Interviewer: The site centres on an arginine in one strand of the target, a DUF6406 domain-containing protein from Actinomadura. The target sequence is MAVHNVVLQRNMQRQTEYARFMAPHARDTGDPRGPEVTLVTVVNGDENRHVLHRGDRFSVGEETWQVDRAELIGDTDWAVYLNRVA

The starting binder, a nanobody numbered sequentially along its chain, is QVQLQESGGGLVQAGGSLRLSCAASGRTSSIYLMGWFRQAPGKEREFVAAVEWRDGVTYNADSVKGRFTISRDNAKNTVSLQMNSLKPEDTAVYYCAASRPNGFFPRSINYWGQGTQVTVSS

Modelled complex:
Amino acid sequence: MAVHNVVLQRNMQRQTEYARFMAPHARDTGDPRGPEVTLVTVVNGDENRHVLHRGDRFSVGEETWQVDRAELIGDTDWAVYLNRVA
Amino acid sequence: QVQLQESGGGLVQAGGSLRLSCAASGRTSSIYLMGWFRQAPGKEREFVAAVEWRDGVTYNADSVKGRFTISRDNAKNTVSLQMNSLKPEDTAVYYCAASRPNGFFPRSINYWGQGTQVTVSS
């Protein structure tokens, strides 16, 4: 099964042929699933915002993605790990 | 076991363009992301742009979106950074960087180049 492993960091946007991915915010809310992340995706100029935790799925065009995990790094940074599941 | 060699820095007027290149040699099959950081005087190194070595997917810092374009040439194990519409705040030492899949921040970088100065005058 082909899985696209992606790491998004603060102040970084990922650009594919058809989509942009960004993780503009993440924070610890005490949720047992780990940090809450805000993801923004742009497909054909259409921006979508997603508030997600580990295990949550979201769509990018016809693709389905899942948050594998998020890590807060020091006081100011984060990394969000995503997999394409369909 | 990866060596990185930068080229292309220099002095340019605001609104101008420069193209940076970075050649990788050694055990390049271990590279996941390759790209650029920059460091202005008195500041920490900050991410500029990167490309996935295998898939060619690109990443840009918010501050350079639309002005800088990273590209790769896998046949020559090189990445290039086309810098357009340069501003004085782009003045910095630009460092080529390559990493394994652990994120792309200064502490996670496995290999650094020596740096090349870019100076943008008004």

How do they meet?

Designer: The target's Arg14 touches the binder's CDR2, whose backbone and adjoining framework pair with target Gln13 and Gln15. CDR3 reaches target Gln9 and Ile73. Every structure and outcome here is computed, not measured.

Interviewer: Y32T changes a CDR1 tyrosine that hydrogen-bonds to the backbone of target Asn5. What is the binding consequence?

Designer: Reduced predicted binding, with no reliable docking. Threonine has a hydroxyl too, but is probably too short to reach.

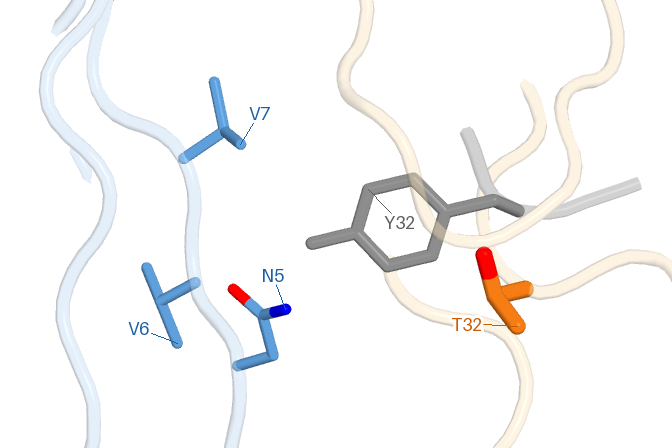
Y32T near target Asn5, Val6 and Val7, with the old side chain gray, the new one orange and target residues blue. Each close-up shows one of several predicted models, with close polar atoms joined by dashes; some don't hold up in repeat predictions, and the text doesn't count them.

Interviewer: N102W replaces a CDR3 asparagine with no steady target contact. Is that a better binder?

Designer: They're predicted to be on par. The tryptophan rests against target Asn5, apparently to little benefit, so the starting design remains the current lead.

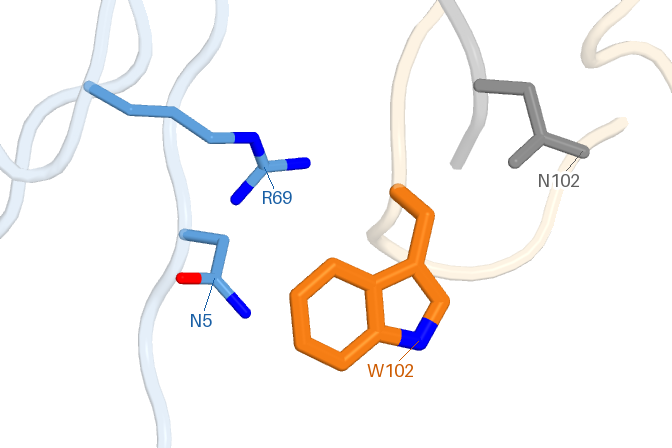
N102W with target Asn5 and Arg69.

Interviewer: E52Y+F104Q changes a CDR2 glutamate salt-bridged to target Arg14, and a CDR3 phenylalanine whose backbone bonds to target Gln9. How does it compare?

Designer: It probably underperforms the current lead, and its placement is uncertain. Losing either the charge pair or the ring could be responsible.

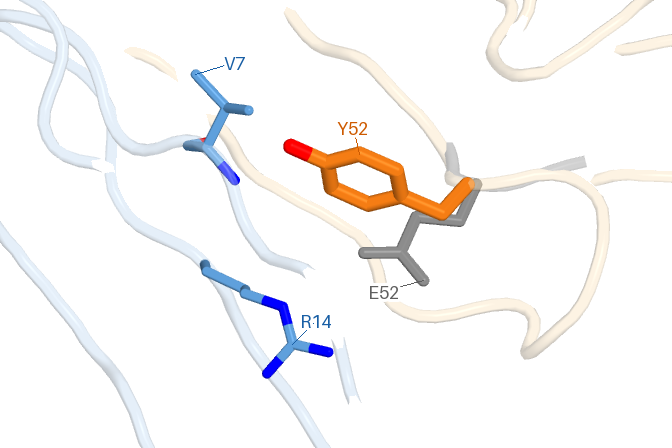
E52Y, laid onto the earlier design's pose, with target Val7 and Arg14.

Interviewer: In Y59R+F105V, the CDR2 tyrosine packs against target Met12 and Arg14 and hydrogen-bonds to the latter. The CDR3 phenylalanine lies against target Gln9 and Ile73. Is this a downgrade?

Designer: Yes, a predicted downgrade, without a dependable pose. Arginine would put a positive charge beside Arg14, while valine covers less surface than a ring. Either might hurt.

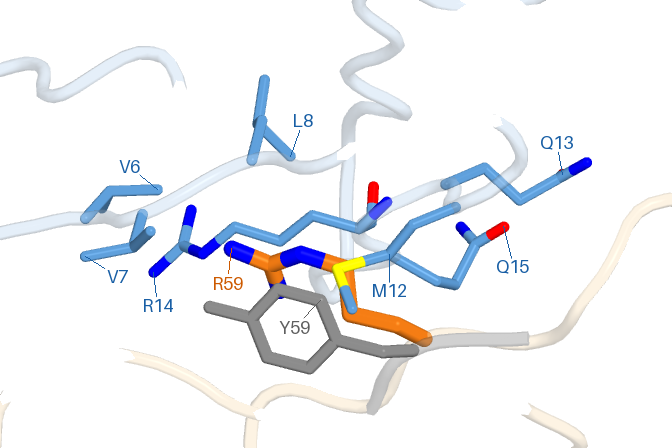
Y59R, laid onto the earlier design's pose, with target residues including Met12 and Arg14.

Interviewer: Y59N alters that same tyrosine alone. Does it lose affinity?

Designer: Yes, affinity is predicted to fall, and no clear binding mode emerges. Asparagine can hydrogen-bond, but likely lacks tyrosine's reach and broad packing face.

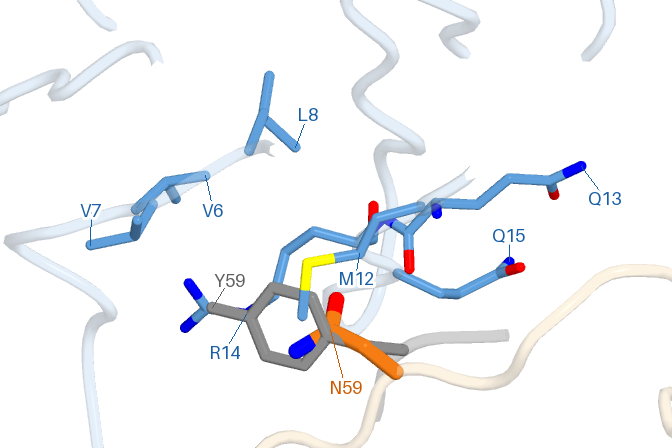
Y59N with target residues including Met12, Gln13 and Arg14.

Interviewer: E52D+Y59F changes both of those partners of target Arg14. Tighter, looser or the same?

Designer: Looser, by prediction, with the docking unresolved. Charge and ring both survive, so the shorter acid, the missing hydroxyl or both may matter.

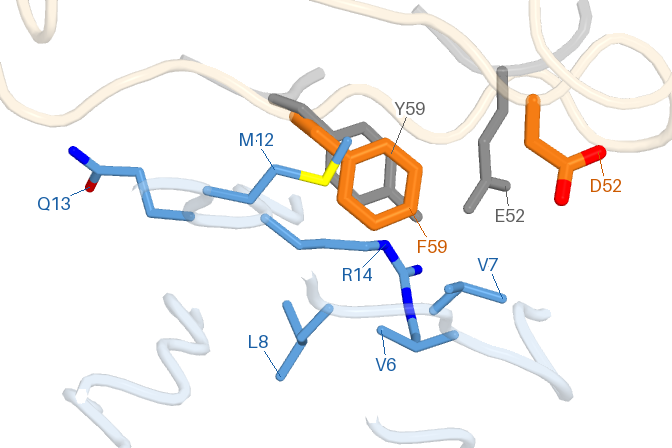
E52D+Y59F with target residues including Met12 and Arg14.

Interviewer: E52S+F105V alters the salt-bridging glutamate and the ring against target Gln9 and Ile73. What happens to binding?

Designer: It is predicted to weaken, again with no settled pose. Serine has no charge and valine offers less packing, but their effects can't be separated. The starting design still leads.

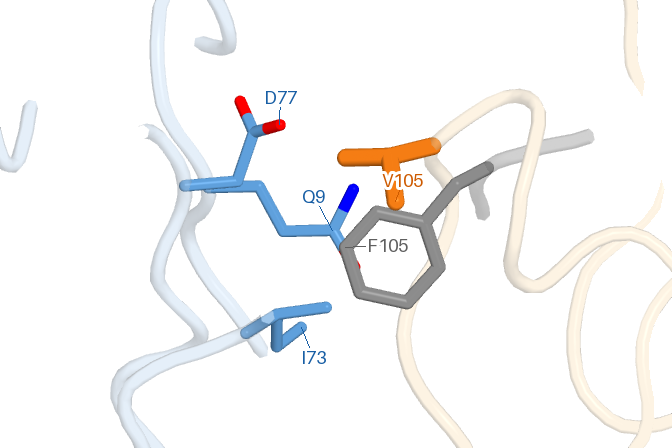
F105V with target Gln9, Ile73 and Asp77.

Interviewer: In T58R+S108H, the CDR2 threonine pairs backbone to backbone with target Gln15, and the CDR3 serine has no steady contact. Is this a better binder?

Designer: Yes, it's predicted to be, and it becomes the current lead. Arg58 keeps the pairing, His108 makes no lasting contact, and the binder's Phe105 gains a backbone hydrogen bond to target Gln9. CDR3 may sit more favorably, though neither mutation can be singled out.

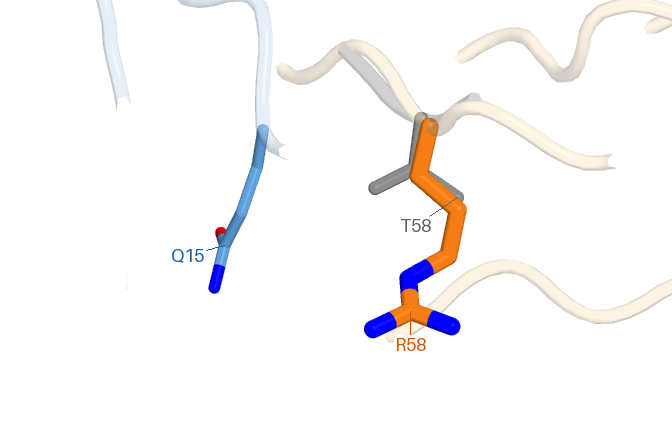
T58R with target Gln15.

Interviewer: L33N replaces a CDR1 leucine with no stable target contact. How does it compare?

Designer: It probably outperforms the current lead, and takes its place. Asn33 makes no steady contact either, so the effect looks indirect. The binder's Asn60 gains packing and a hydrogen bond with target Gln13, while Asp62 loses its bond there. Binder Phe104 now packs against target Met12, although Lys65 loses packing on target Arg20, and Phe105 on target Ala79.

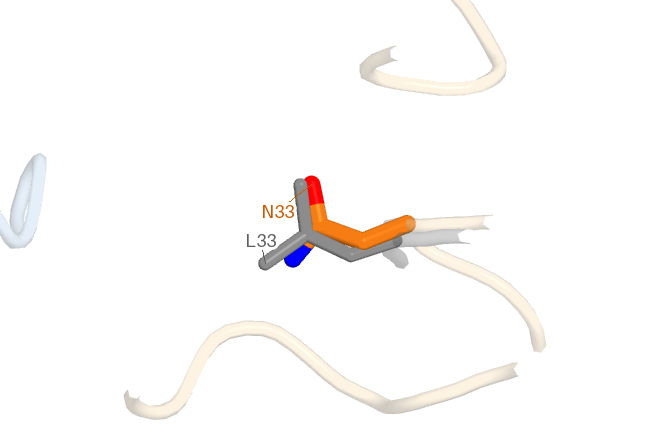
L33N, with no target residue close enough to be drawn.

Interviewer: R58E+G103T reverses the charge where the backbone pairs with target Gln15, and replaces a CDR3 glycine grazing target Val7 and Gln9. A downgrade?

Designer: No, essentially a lateral move in the predictions, so the current lead stays. The pairing persists, Thr103 still only brushes the target, and the hydrogen bond to target Gln13 passes from binder Asn60 back to Asp62. Threonine, arginine and glutamate all preserve the pairing at 58, as suits a main-chain contact.

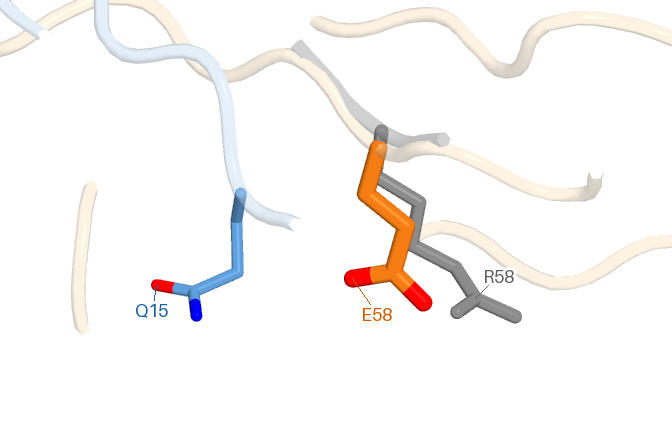
R58E with target Gln15.

Interviewer: P101I+F105E changes a CDR3 proline without steady contacts, and the phenylalanine now against target Gln9, Ile73 and Asp77. Is affinity lost?

Designer: Yes, the predicted loss is large, and no pose is convincing. Glutamate would bring a negative charge beside Asp77 and hydrophobic Ile73, a plausible mismatch, though isoleucine could also disturb the loop.

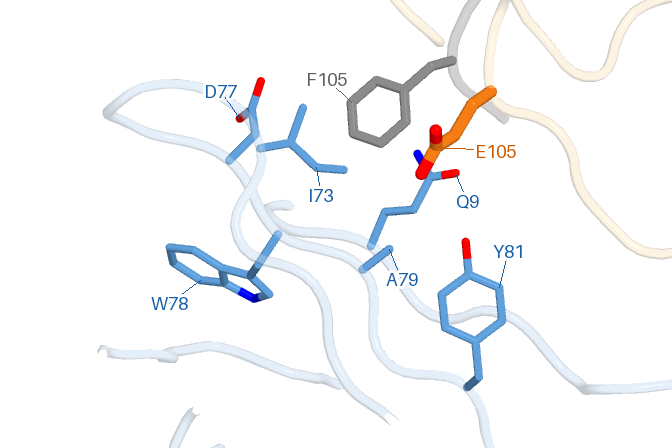
F105E, laid onto the earlier design's pose, with target residues including Gln9, Ile73 and Asp77.

Interviewer: E52Q+N102V alters the glutamate salt-bridged to target Arg14 and an asparagine just brushing target Val7. Your verdict?

Designer: Much looser in the model, with no reliable placement. Glutamine keeps glutamate's size but drops its charge, which may matter. Valine could contribute too, even though tryptophan was tolerated at 102.

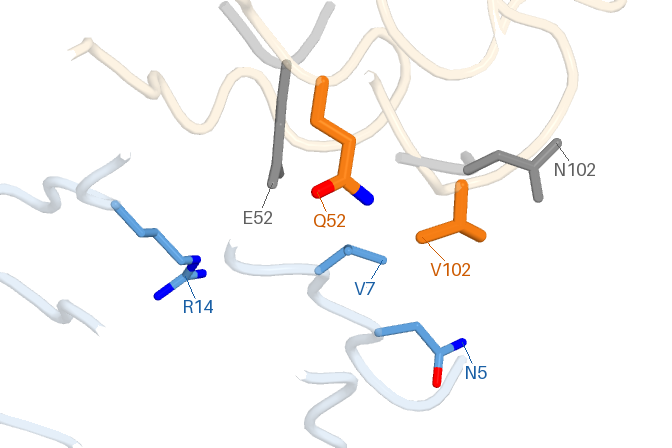
E52Q+N102V with target Asn5, Val7 and Arg14.

Interviewer: V57Y replaces a CDR2 valine nestled against target Arg14 and Thr16. What is the consequence?

Designer: Sharply reduced predicted binding, and the docking becomes uncertain. The ring may be too bulky for that spot.

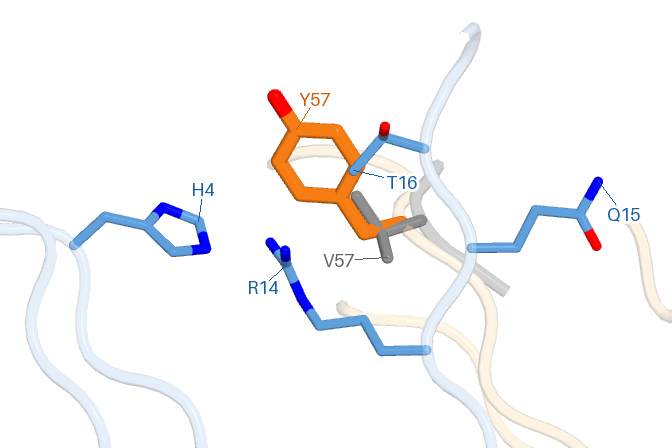
V57Y with target His4, Arg14, Gln15 and Thr16.

Interviewer: Y59M replaces the tyrosine that packs against target Arg14 and hydrogen-bonds to it. Is that a better binder?

Designer: No, it's predicted to be far poorer. Methionine packs against target Met12 and Arg14, but the hydrogen bond is gone. Binder Asn60 also loses its added contacts with target Gln13, and Phe104 leaves Met12, despite new contacts from Asp62 and Phe105. Packing alone seems insufficient, consistent with every replacement at 59 lacking tyrosine's ring-borne hydroxyl.

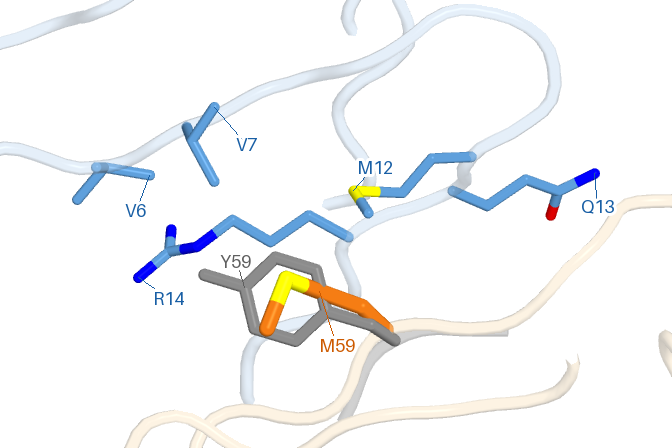
Y59M with target residues including Met12, Gln13 and Arg14.

Interviewer: V57Q returns to the valine against target Arg14 and Thr16. How does it compare?

Designer: It probably underperforms the current lead by a wide margin, with no trustworthy pose. Glutamine and tyrosine are both longer and more polar than valine, suggesting that this spot suits something compact and nonpolar.

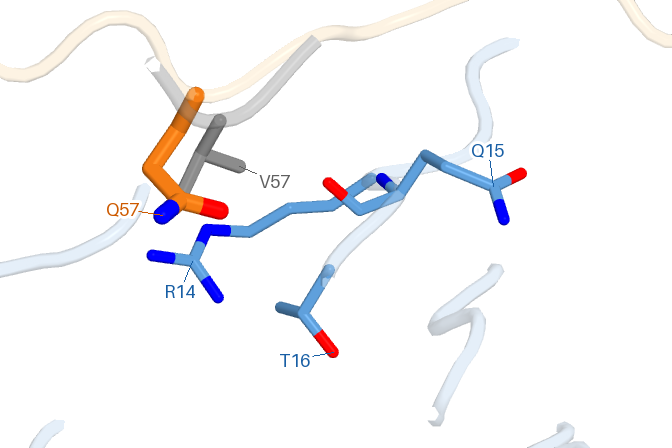
V57Q with target Arg14, Gln15 and Thr16.

Interviewer: R54K+P101N changes a CDR2 arginine and the CDR3 proline, neither in steady contact with the target. A downgrade?

Designer: No, a predicted upgrade, and it becomes the current lead. Neither new residue makes a steady contact, so contacts don't explain it. Lysine preserves the charge and asparagine may relax the loop, but the credit belongs to the pair.

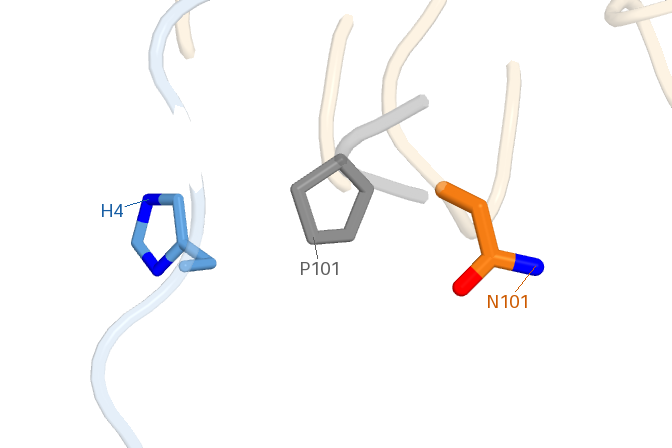
P101N with target His4.

Interviewer: In Y32F+R107D, the CDR1 tyrosine now packs against target His4, and the CDR3 arginine lightly touches target Ile73. Does it lose affinity?

Designer: Yes, a great deal by prediction. Neither replacement holds a target contact. Phenylalanine, like threonine earlier, lacks a hydroxyl at the tip of a ring, but the charge reversal at 107 could equally be responsible.

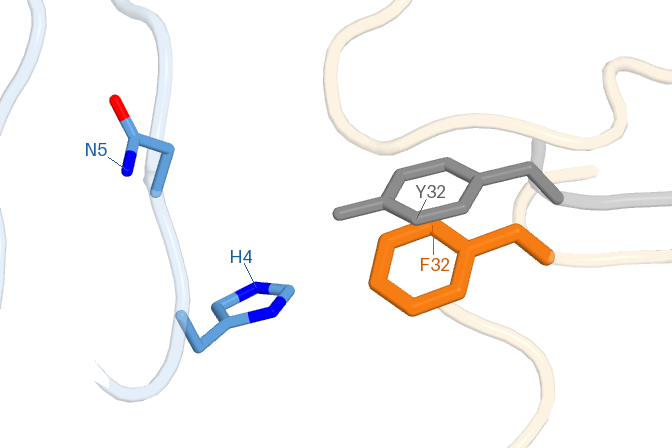
Y32F with target His4 and Asn5.

Interviewer: I109F replaces a CDR3 isoleucine with no steady target contact. Tighter, looser or the same?

Designer: Tighter, as modelled, so it becomes the current lead. Phe109 has no steady contact itself, but the binder's Tyr59 regains packing against target Met12. The larger ring may support CDR3 from within the nanobody.

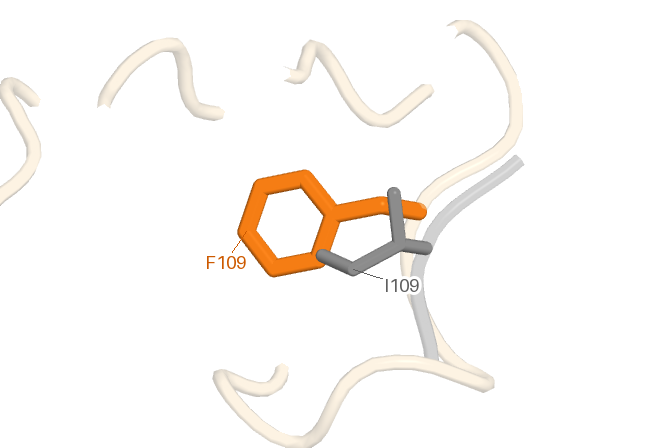
I109F, with no target residue close enough to be drawn.

Interviewer: Which design is best overall?

Designer: The one carrying L33N+R54K+T58R+P101N+S108H+I109F. It is predicted to bind far better than the start, with a confidently modelled interface. Its sequence is QVQLQESGGGLVQAGGSLRLSCAASGRTSSIYNMGWFRQAPGKEREFVAAVEWKDGVRYNADSVKGRFTISRDNAKNTVSLQMNSLKPEDTAVYYCAASRNNGFFPRHFNYWGQGTQVTVSS

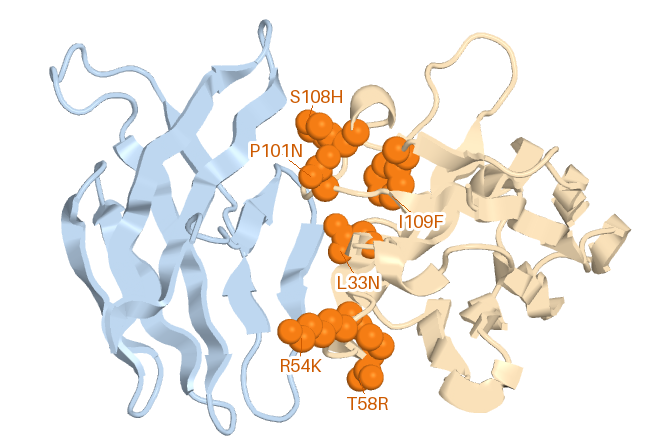
The whole final complex, with the target pale blue, the binder pale orange and side chains that differ from the start as orange spheres.

Interviewer: What does this target want from a binder?

Designer: The predictions favor backbone pairing from binder positions 58, 60 and 62 to target Gln15, Gln13 and Asn11, with latitude in the side chain at 58. Against target Arg14, they favor a compact nonpolar residue at 57 and a tyrosine at 59 that both packs and hydrogen-bonds. Binder Phe47 and Phe104 cover target Met12, and Phe105 lies against target Gln9 and Ile73. The evidence for keeping the two CDR3 rings comes only from paired mutations.

Tyr32 and Glu52 also look worth keeping, although neither holds a steady contact in the final model and Glu52 was never changed alone. The predictions argue against longer, more polar residues at 57, replacing Tyr59, and probably a small or acidic residue at 105. They favor leaving the contacting side chains intact and tuning nearby positions whose side chains don't grip the target.